How does a binder grip a surface where greasy side chains, charged groups and exposed backbone lie side by side? Hydrocarbon is best buried, but any polar group buried with it gives up water and needs a new partner. That was the problem posed by a glutaredoxin family protein from Bacillaceae, and the binder was a nanobody of 118 residues. All structures and outcomes here were computed rather than measured, and real binding may differ.

The target sequence: MLLLYTIEGCSQCHKVKGRLNSLSLPFIERNILKHKSLAAELQAINGEVVIPALRADNKIFTGCQLNKILKDENVHELHLYVDGC

The starting nanobody: QVQLVEYGGGSVQAGGYLRLSCVASGSGFTLHWTGWYRQAPGKERELVASINSRGRTEYADSVKGRFTISRDNAKNTVYLQMNSLKPEDTAVYYCAAIVRGEQYYLYWGQGTQVTVSS

Modelled complex:
């Protein structure tokens, strides 16, 4: 199951949601401003709180890594670490 | 990096008022969203008031009509005016901010104690 960490008024979050929907990938949206434990969770796993963040199992994808995975349509490999942007 | 520092906490009698401020410092950032949370002993941290980049505010039901959040963008400062204070408002108050850089980043202040005695 995919978890998408979002905030209100985030245009990048909207784009990611649109892409996930176009790929027919089900996800649960988690607004970190409404659920304070989610920010702590991201901090623990990722070392910082960066939004949007997509979680697949124990891996977090943010920034260009997230864009690269979703742009390249290799969504079945979301559990793979993609370094170098 | 952005640093948030809270000011204005203290002790006051019920029915009194306090004004908290949160000053954001650093370079190369834009405040997207700011808010005040509070945490009383033995309780979970709760969102009290927030203001987004367009000036829209939201409040917890327990403080509506008594607290007002505002922002001074020139000073990168967010305020919480707390009127008609009750003992139930006693908590550590934390400033939080979402900062827009390449991505959106969340920062917290260290917190300031507010104590309201009967």

Residues are numbered sequentially along each chain, not by an antibody scheme. At the start, the binder's CDR3 loop made most of the contacts. Its Ile98 lay against the target's Ile7 and Leu33, while its residues 103 to 106 ran along the target's strand from Val49 to Ile51. Each trial was built on the best design so far, called the template, and compared with it.

The first trial looked at isoleucine 98 to proline, and the predicted call was reduced binding. Ile98 had covered the target's Ile7 and Leu33, whereas the variant could not be placed reliably. Proline has less reach and constrains the backbone, and either could have unsettled the base of CDR3.

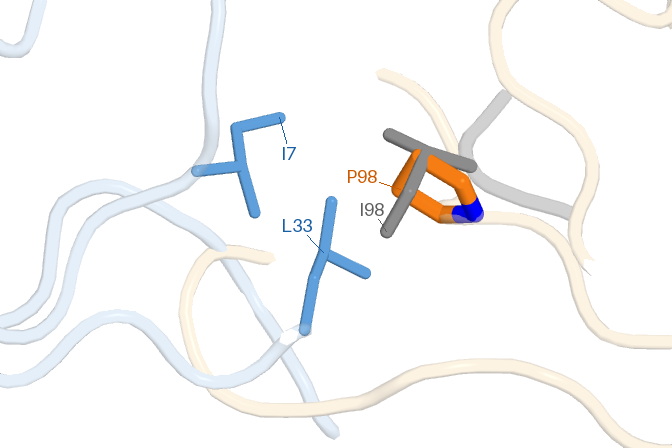
Isoleucine 98 to proline, overlaid on the template's pose by the target's Ile7 and Leu33, with the old side chain gray, the new one orange and target residues blue. Each close-up shows one of several predicted models, with close polar atoms joined by dashes; some don't hold up in repeat predictions, and the text doesn't count them.

Introducing tyrosine 104 to arginine was predicted to lower binding. The tyrosine had nestled among the target's Ile7, Cys10 and Ile51, sharing a backbone hydrogen bond with the last. Arginine yielded no dependable complex, perhaps because a flexible, charged chain suited those nonpolar neighbours poorly.

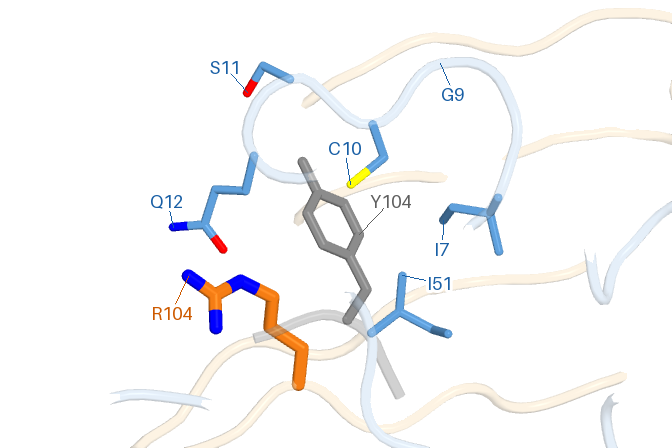
Tyrosine 104 to arginine, near the target's Ile7, Cys10 and Ile51.

With tyrosine 105 to lysine in place, the modelled binder far outbound the template. Tyrosine had simply leaned on the target's Val50. Lysine kept that contact and added a salt bridge to the target's Glu48, so it apparently served both a greasy neighbour and a charged one. The binder's framework gained contacts too, with Glu44 hydrogen bonding to Ser37, Arg45 touching Ala40, and Leu47 pairing backbones with Lys36. This design became the template.

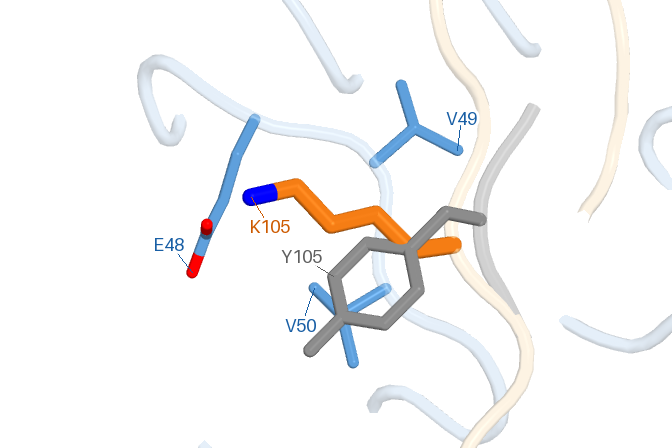
Tyrosine 105 to lysine, beside the target's Glu48, Val49 and Val50.

When tyrosine 104 to tryptophan was included, the binder was predicted to fall far behind the template. By now Tyr104 also made a hydrogen bond to the backbone of the target's Gly9. Tryptophan touched Gly9 and Cys10 but lost that bond and the Ile7 contact, and the binder's His32 no longer rested on Gly9. The larger ring probably fitted this corner badly.

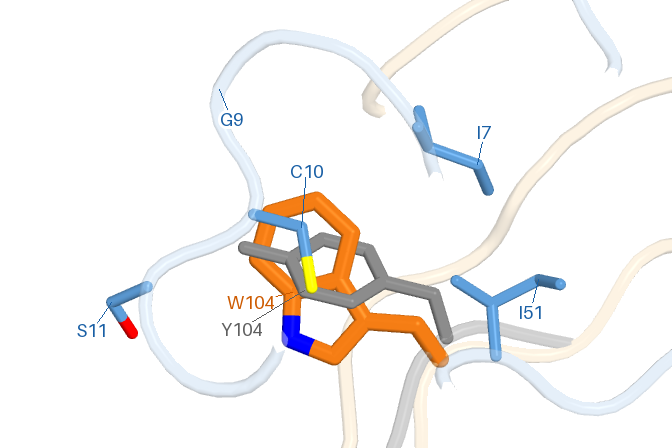
Tyrosine 104 to tryptophan, near the target's Ile7, Gly9 and Cys10.

In simulations, the lysine 105 to glutamate variant was predicted to bind far less favorably than the template. Its position on the target became uncertain. The swap put a negative charge where lysine had paired with the target's Glu48, plausibly turning attraction into repulsion.

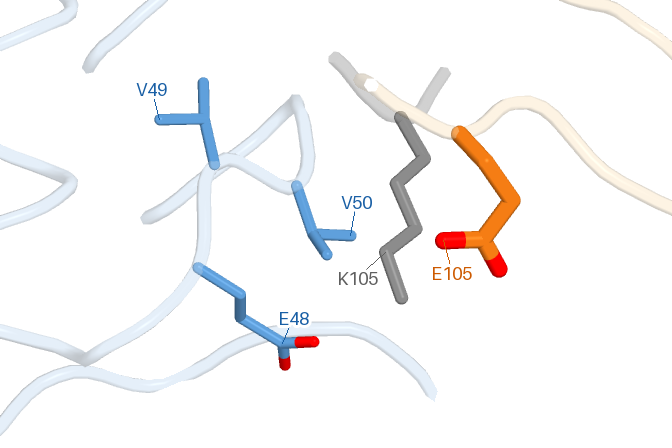
Lysine 105 to glutamate, overlaid on the template's pose by the target's Glu48 and Val50.

For leucine 106 to valine, the computed affinity was far lower than the template's. Leu106 had met the target's Val49 through both packing and a backbone hydrogen bond, but valine gave no trustworthy arrangement. Being shorter and branched close to the backbone, it may have lacked the reach.

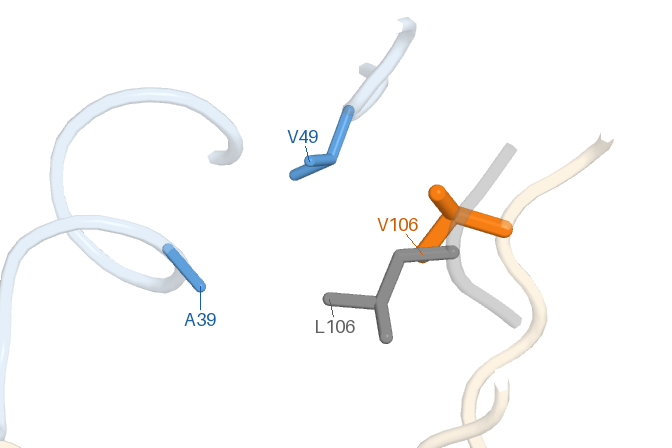
Leucine 106 to valine, overlaid on the template's pose by the target's Ala39 and Val49.

Another trial combined isoleucine 98 to leucine with leucine 106 to phenylalanine, and the predicted call was sharply reduced binding. These positions had covered the target's Ile7, Leu33 and Val49, and the variant found no convincing fit. Both swaps kept hydrophobic character, suggesting that shape mattered, though neither could be blamed alone.

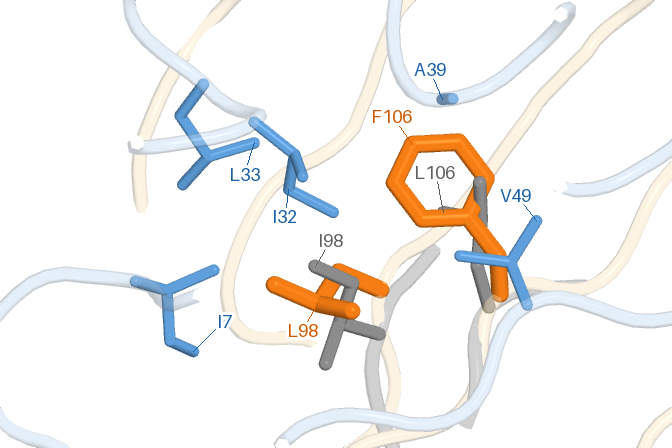
Isoleucine 98 to leucine and leucine 106 to phenylalanine, near the target's Ile7, Leu33 and Val49.

Introducing tyrosine 104 to arginine again, now alongside Lys105, was expected to lower binding greatly. In place of tyrosine's contacts with the target's Ile7, Gly9, Cys10 and Ile51, there was once more no reliable structure. The neighbouring lysine did not make the swap tolerable.

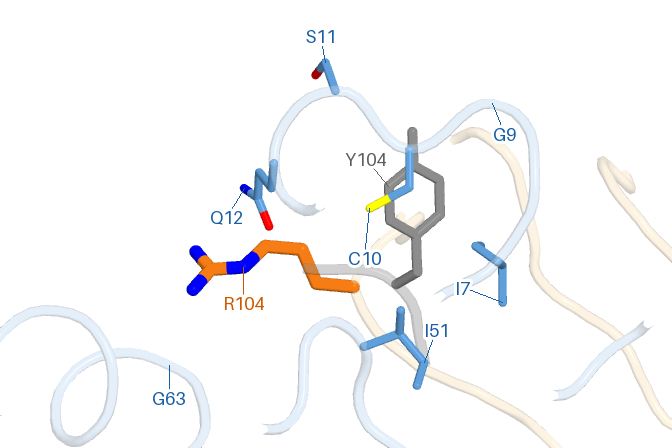
Tyrosine 104 to arginine, overlaid on the template's pose by the target's Ile7, Gly9, Cys10 and Ile51.

With lysine 105 to arginine in place, the modelled binder roughly matched the template. Arginine preserved both the salt bridge to the target's Glu48 and the contact with Val50. The position seemed to want a positive charge on a long stem, which either residue could supply. The template kept its lysine.

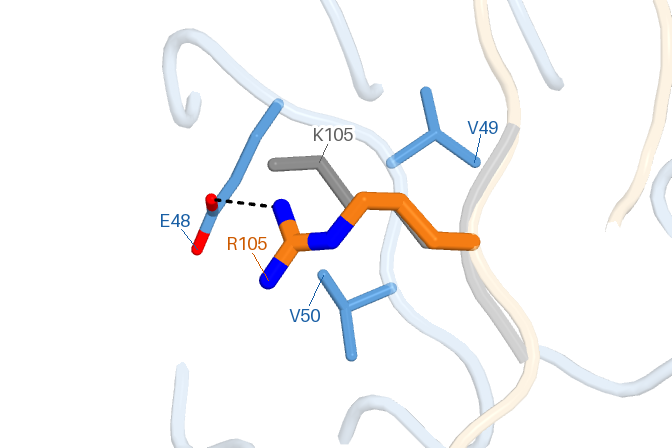
Lysine 105 to arginine, beside the target's Glu48 and Val50.

When tyrosine 104 to phenylalanine was included, the binder was predicted to trail the template by a wide margin. The ring still touched the target's Ile7 and Cys10, and the backbone still paired with Ile51, but the hydrogen bond to Gly9 disappeared. So did the framework's bonds to the target's Ser37 and Lys36. Since these residues differ only by a hydroxyl, that group probably helped hold the whole binder in register.

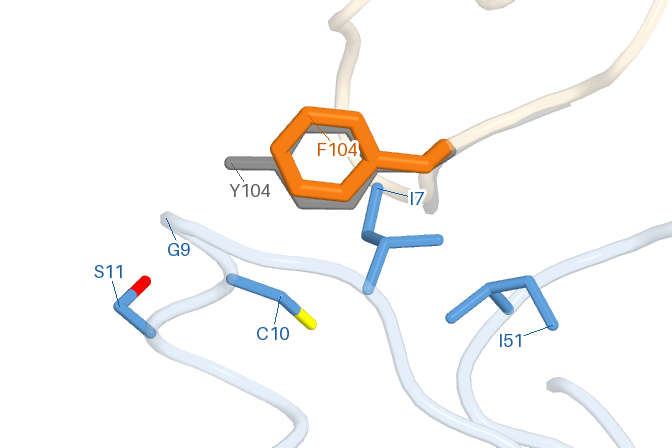
Tyrosine 104 to phenylalanine, near the target's Ile7, Gly9 and Cys10.

In simulations, a variant carrying glycine 28 to serine and leucine 106 to methionine was predicted to bind more favorably than the template. Position 28, in CDR1, made no lasting target contact before or after. Methionine kept both interactions with the target's Val49 and also reached Ala39, as a longer, flexible chain might. That offered a likely explanation, but neither swap was tested alone. Both were carried into the new template.

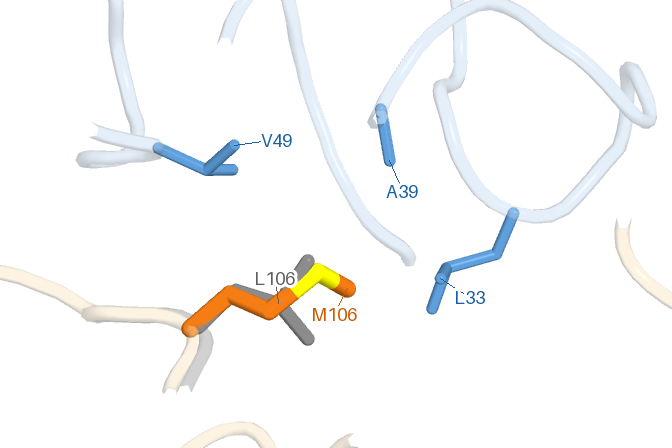
Leucine 106 to methionine, near the target's Leu33, Ala39 and Val49.

For isoleucine 98 to leucine together with tyrosine 104 to aspartate, the computed affinity was lower than the template's. Leucine touched the target's Ile7 but no longer Leu33. Aspartate held on to Ile7 and the Ile51 backbone while losing Cys10 and the Gly9 bond. The binder's Arg100 picked up a bond to Gly9, perhaps a partial compensation, and its Gln103 left Gly63.

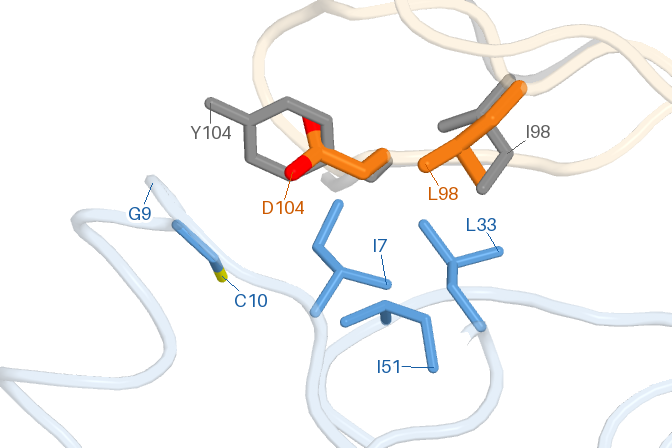
Isoleucine 98 to leucine and tyrosine 104 to aspartate, near the target's Ile7, Gly9, Cys10 and Leu33.

A further trial paired tyrosine 104 to glutamate with methionine 106 to leucine, and the predicted call was much weaker binding. The old residues had spanned the target from Gly9 to Ala39 and Val49, while the variant had no well-defined placement. Leucine had served in earlier templates, so suspicion fell mainly on the acid among nonpolar neighbours, although the swaps were not separated.

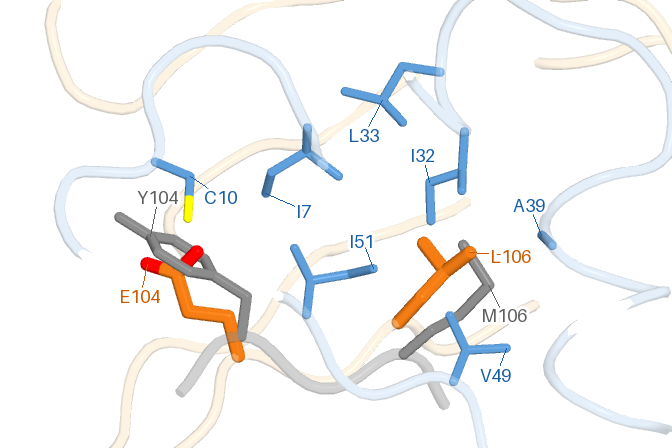
Tyrosine 104 to glutamate and methionine 106 to leucine, near the target's Ile7, Cys10, Ala39 and Val49.

Introducing glutamine 103 to asparagine was predicted to raise binding. The shorter amide stayed against the target's Val50 but gave up Gly63, and the binder's Glu44 came near the like-charged Glu41 of the target. These contacts did not explain the gain. The variant became the template.

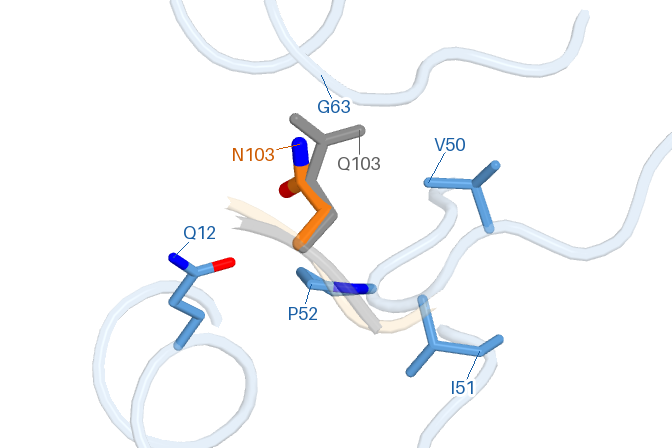
Glutamine 103 to asparagine, near the target's Val50, Pro52 and Gly63.

With tyrosine 104 to tryptophan and methionine 106 to tryptophan in place, the modelled binder greatly underperformed the template. It also sat differently. Trp104 moved to the target's Ala39, Ala40 and Gln43, while Trp106 lay against Ile7, Ile32 and Leu33 and hydrogen bonded to the Ile32 backbone. The backbone bonds to Val49 and Ile51 were gone, suggesting that the original arrangement could not house both bulky rings.

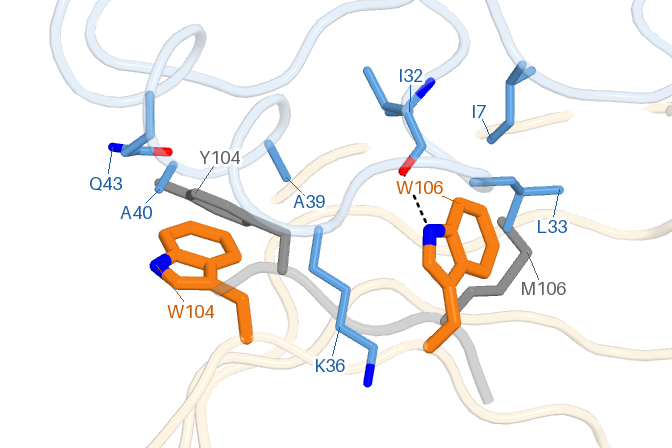
Tyrosine 104 and methionine 106 to tryptophan, with the two binders overlaid near the target's Ile7, Ile32, Leu33, Ala39, Ala40 and Gln43.

When tyrosine 104 to lysine was included, predicted binding fell far below the template's. Lysine retained the contacts with the target's Ile7, Cys10 and Ile51, but not the Gly9 hydrogen bond. Touching the same neighbours was apparently no substitute for a rigid ring with a well-placed hydroxyl.

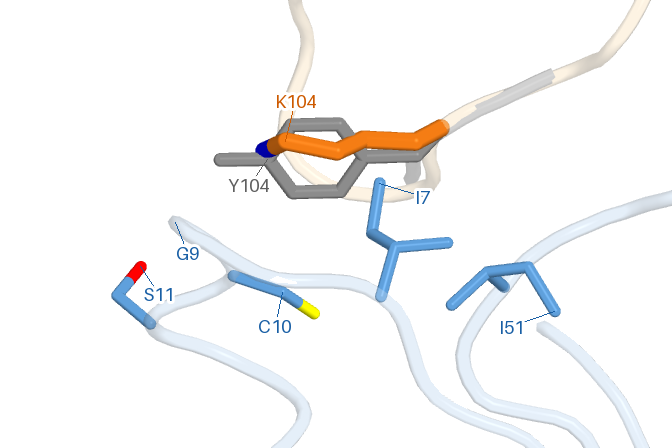
Tyrosine 104 to lysine, near the target's Ile7, Gly9, Cys10 and Ile51.

In simulations, the variant with isoleucine 98 to leucine and tyrosine 104 to glutamine was expected to bind far less favorably than the template. This time leucine kept both Ile7 and Leu33 of the target. Glutamine held Ile7 and the Ile51 backbone but lost Cys10 and the Gly9 bond. The binder's His32 also let go of Glu8 and Gly9, while its Tyr37 gained a contact with Ala39. The losses pointed toward position 104, without clearing the leucine.

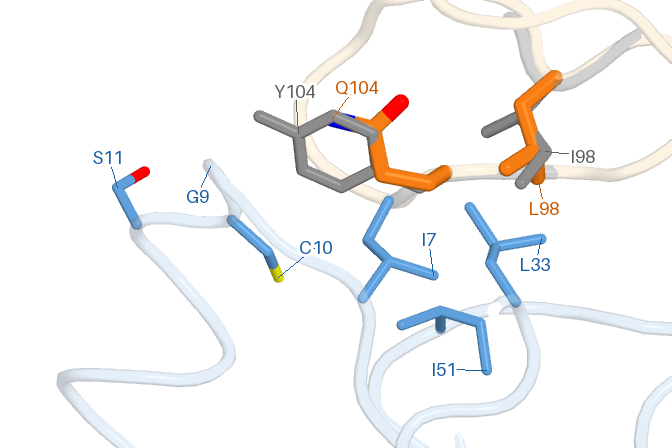
Isoleucine 98 to leucine and tyrosine 104 to glutamine, near the target's Ile7, Gly9, Cys10 and Leu33.

For glutamate 102 to aspartate, the computed affinity was about the same as the template's. Both residues hydrogen bonded to the target's Gln12 through their own backbone, which probably made side-chain length unimportant. The template was left unchanged.

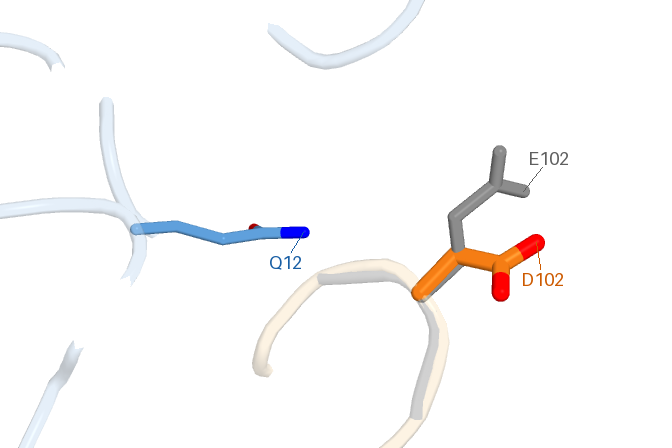
Glutamate 102 to aspartate, beside the target's Gln12.

The best design overall carried glycine 28 to serine, glutamine 103 to asparagine, tyrosine 105 to lysine and leucine 106 to methionine. It was predicted to bind far better than the start, with a confidently modelled interface.

Its sequence: QVQLVEYGGGSVQAGGYLRLSCVASGSSFTLHWTGWYRQAPGKERELVASINSRGRTEYADSVKGRFTISRDNAKNTVYLQMNSLKPEDTAVYYCAAIVRGENYKMYWGQGTQVTVSS

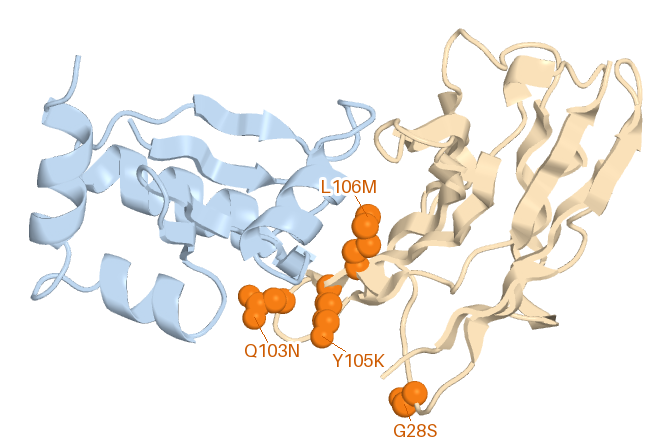
The whole final complex, with the target pale blue, the binder pale orange and the side chains that differ from the start as orange spheres.

So what did this target want? The predictions favored a CDR3 whose backbone paired with the target's Val49 and Ile51, supported by framework contacts along the target's Lys36 to Gln43. At binder position 104 they favored tyrosine, with its ring against Ile7 and Cys10 and its hydrogen bond to Gly9. At 105 they favored lysine or arginine, crossing Val50 to pair with Glu48. Position 106 suited a flexible hydrophobic chain, with methionine reaching both Val49 and Ala39, though its benefit was seen only alongside Ser28. Isoleucine remained the choice at 98, over Ile7 and Leu33. Asparagine was preferred to glutamine at 103 for unclear reasons, and either acid served at 102.

The predictions argued against every tested replacement of Tyr104, even the aromatic ones, and against an acid at 105, proline at 98 and valine at 106. Large rings at 106 and leucine at 98 also warranted caution, although they were tried only in combination with other swaps.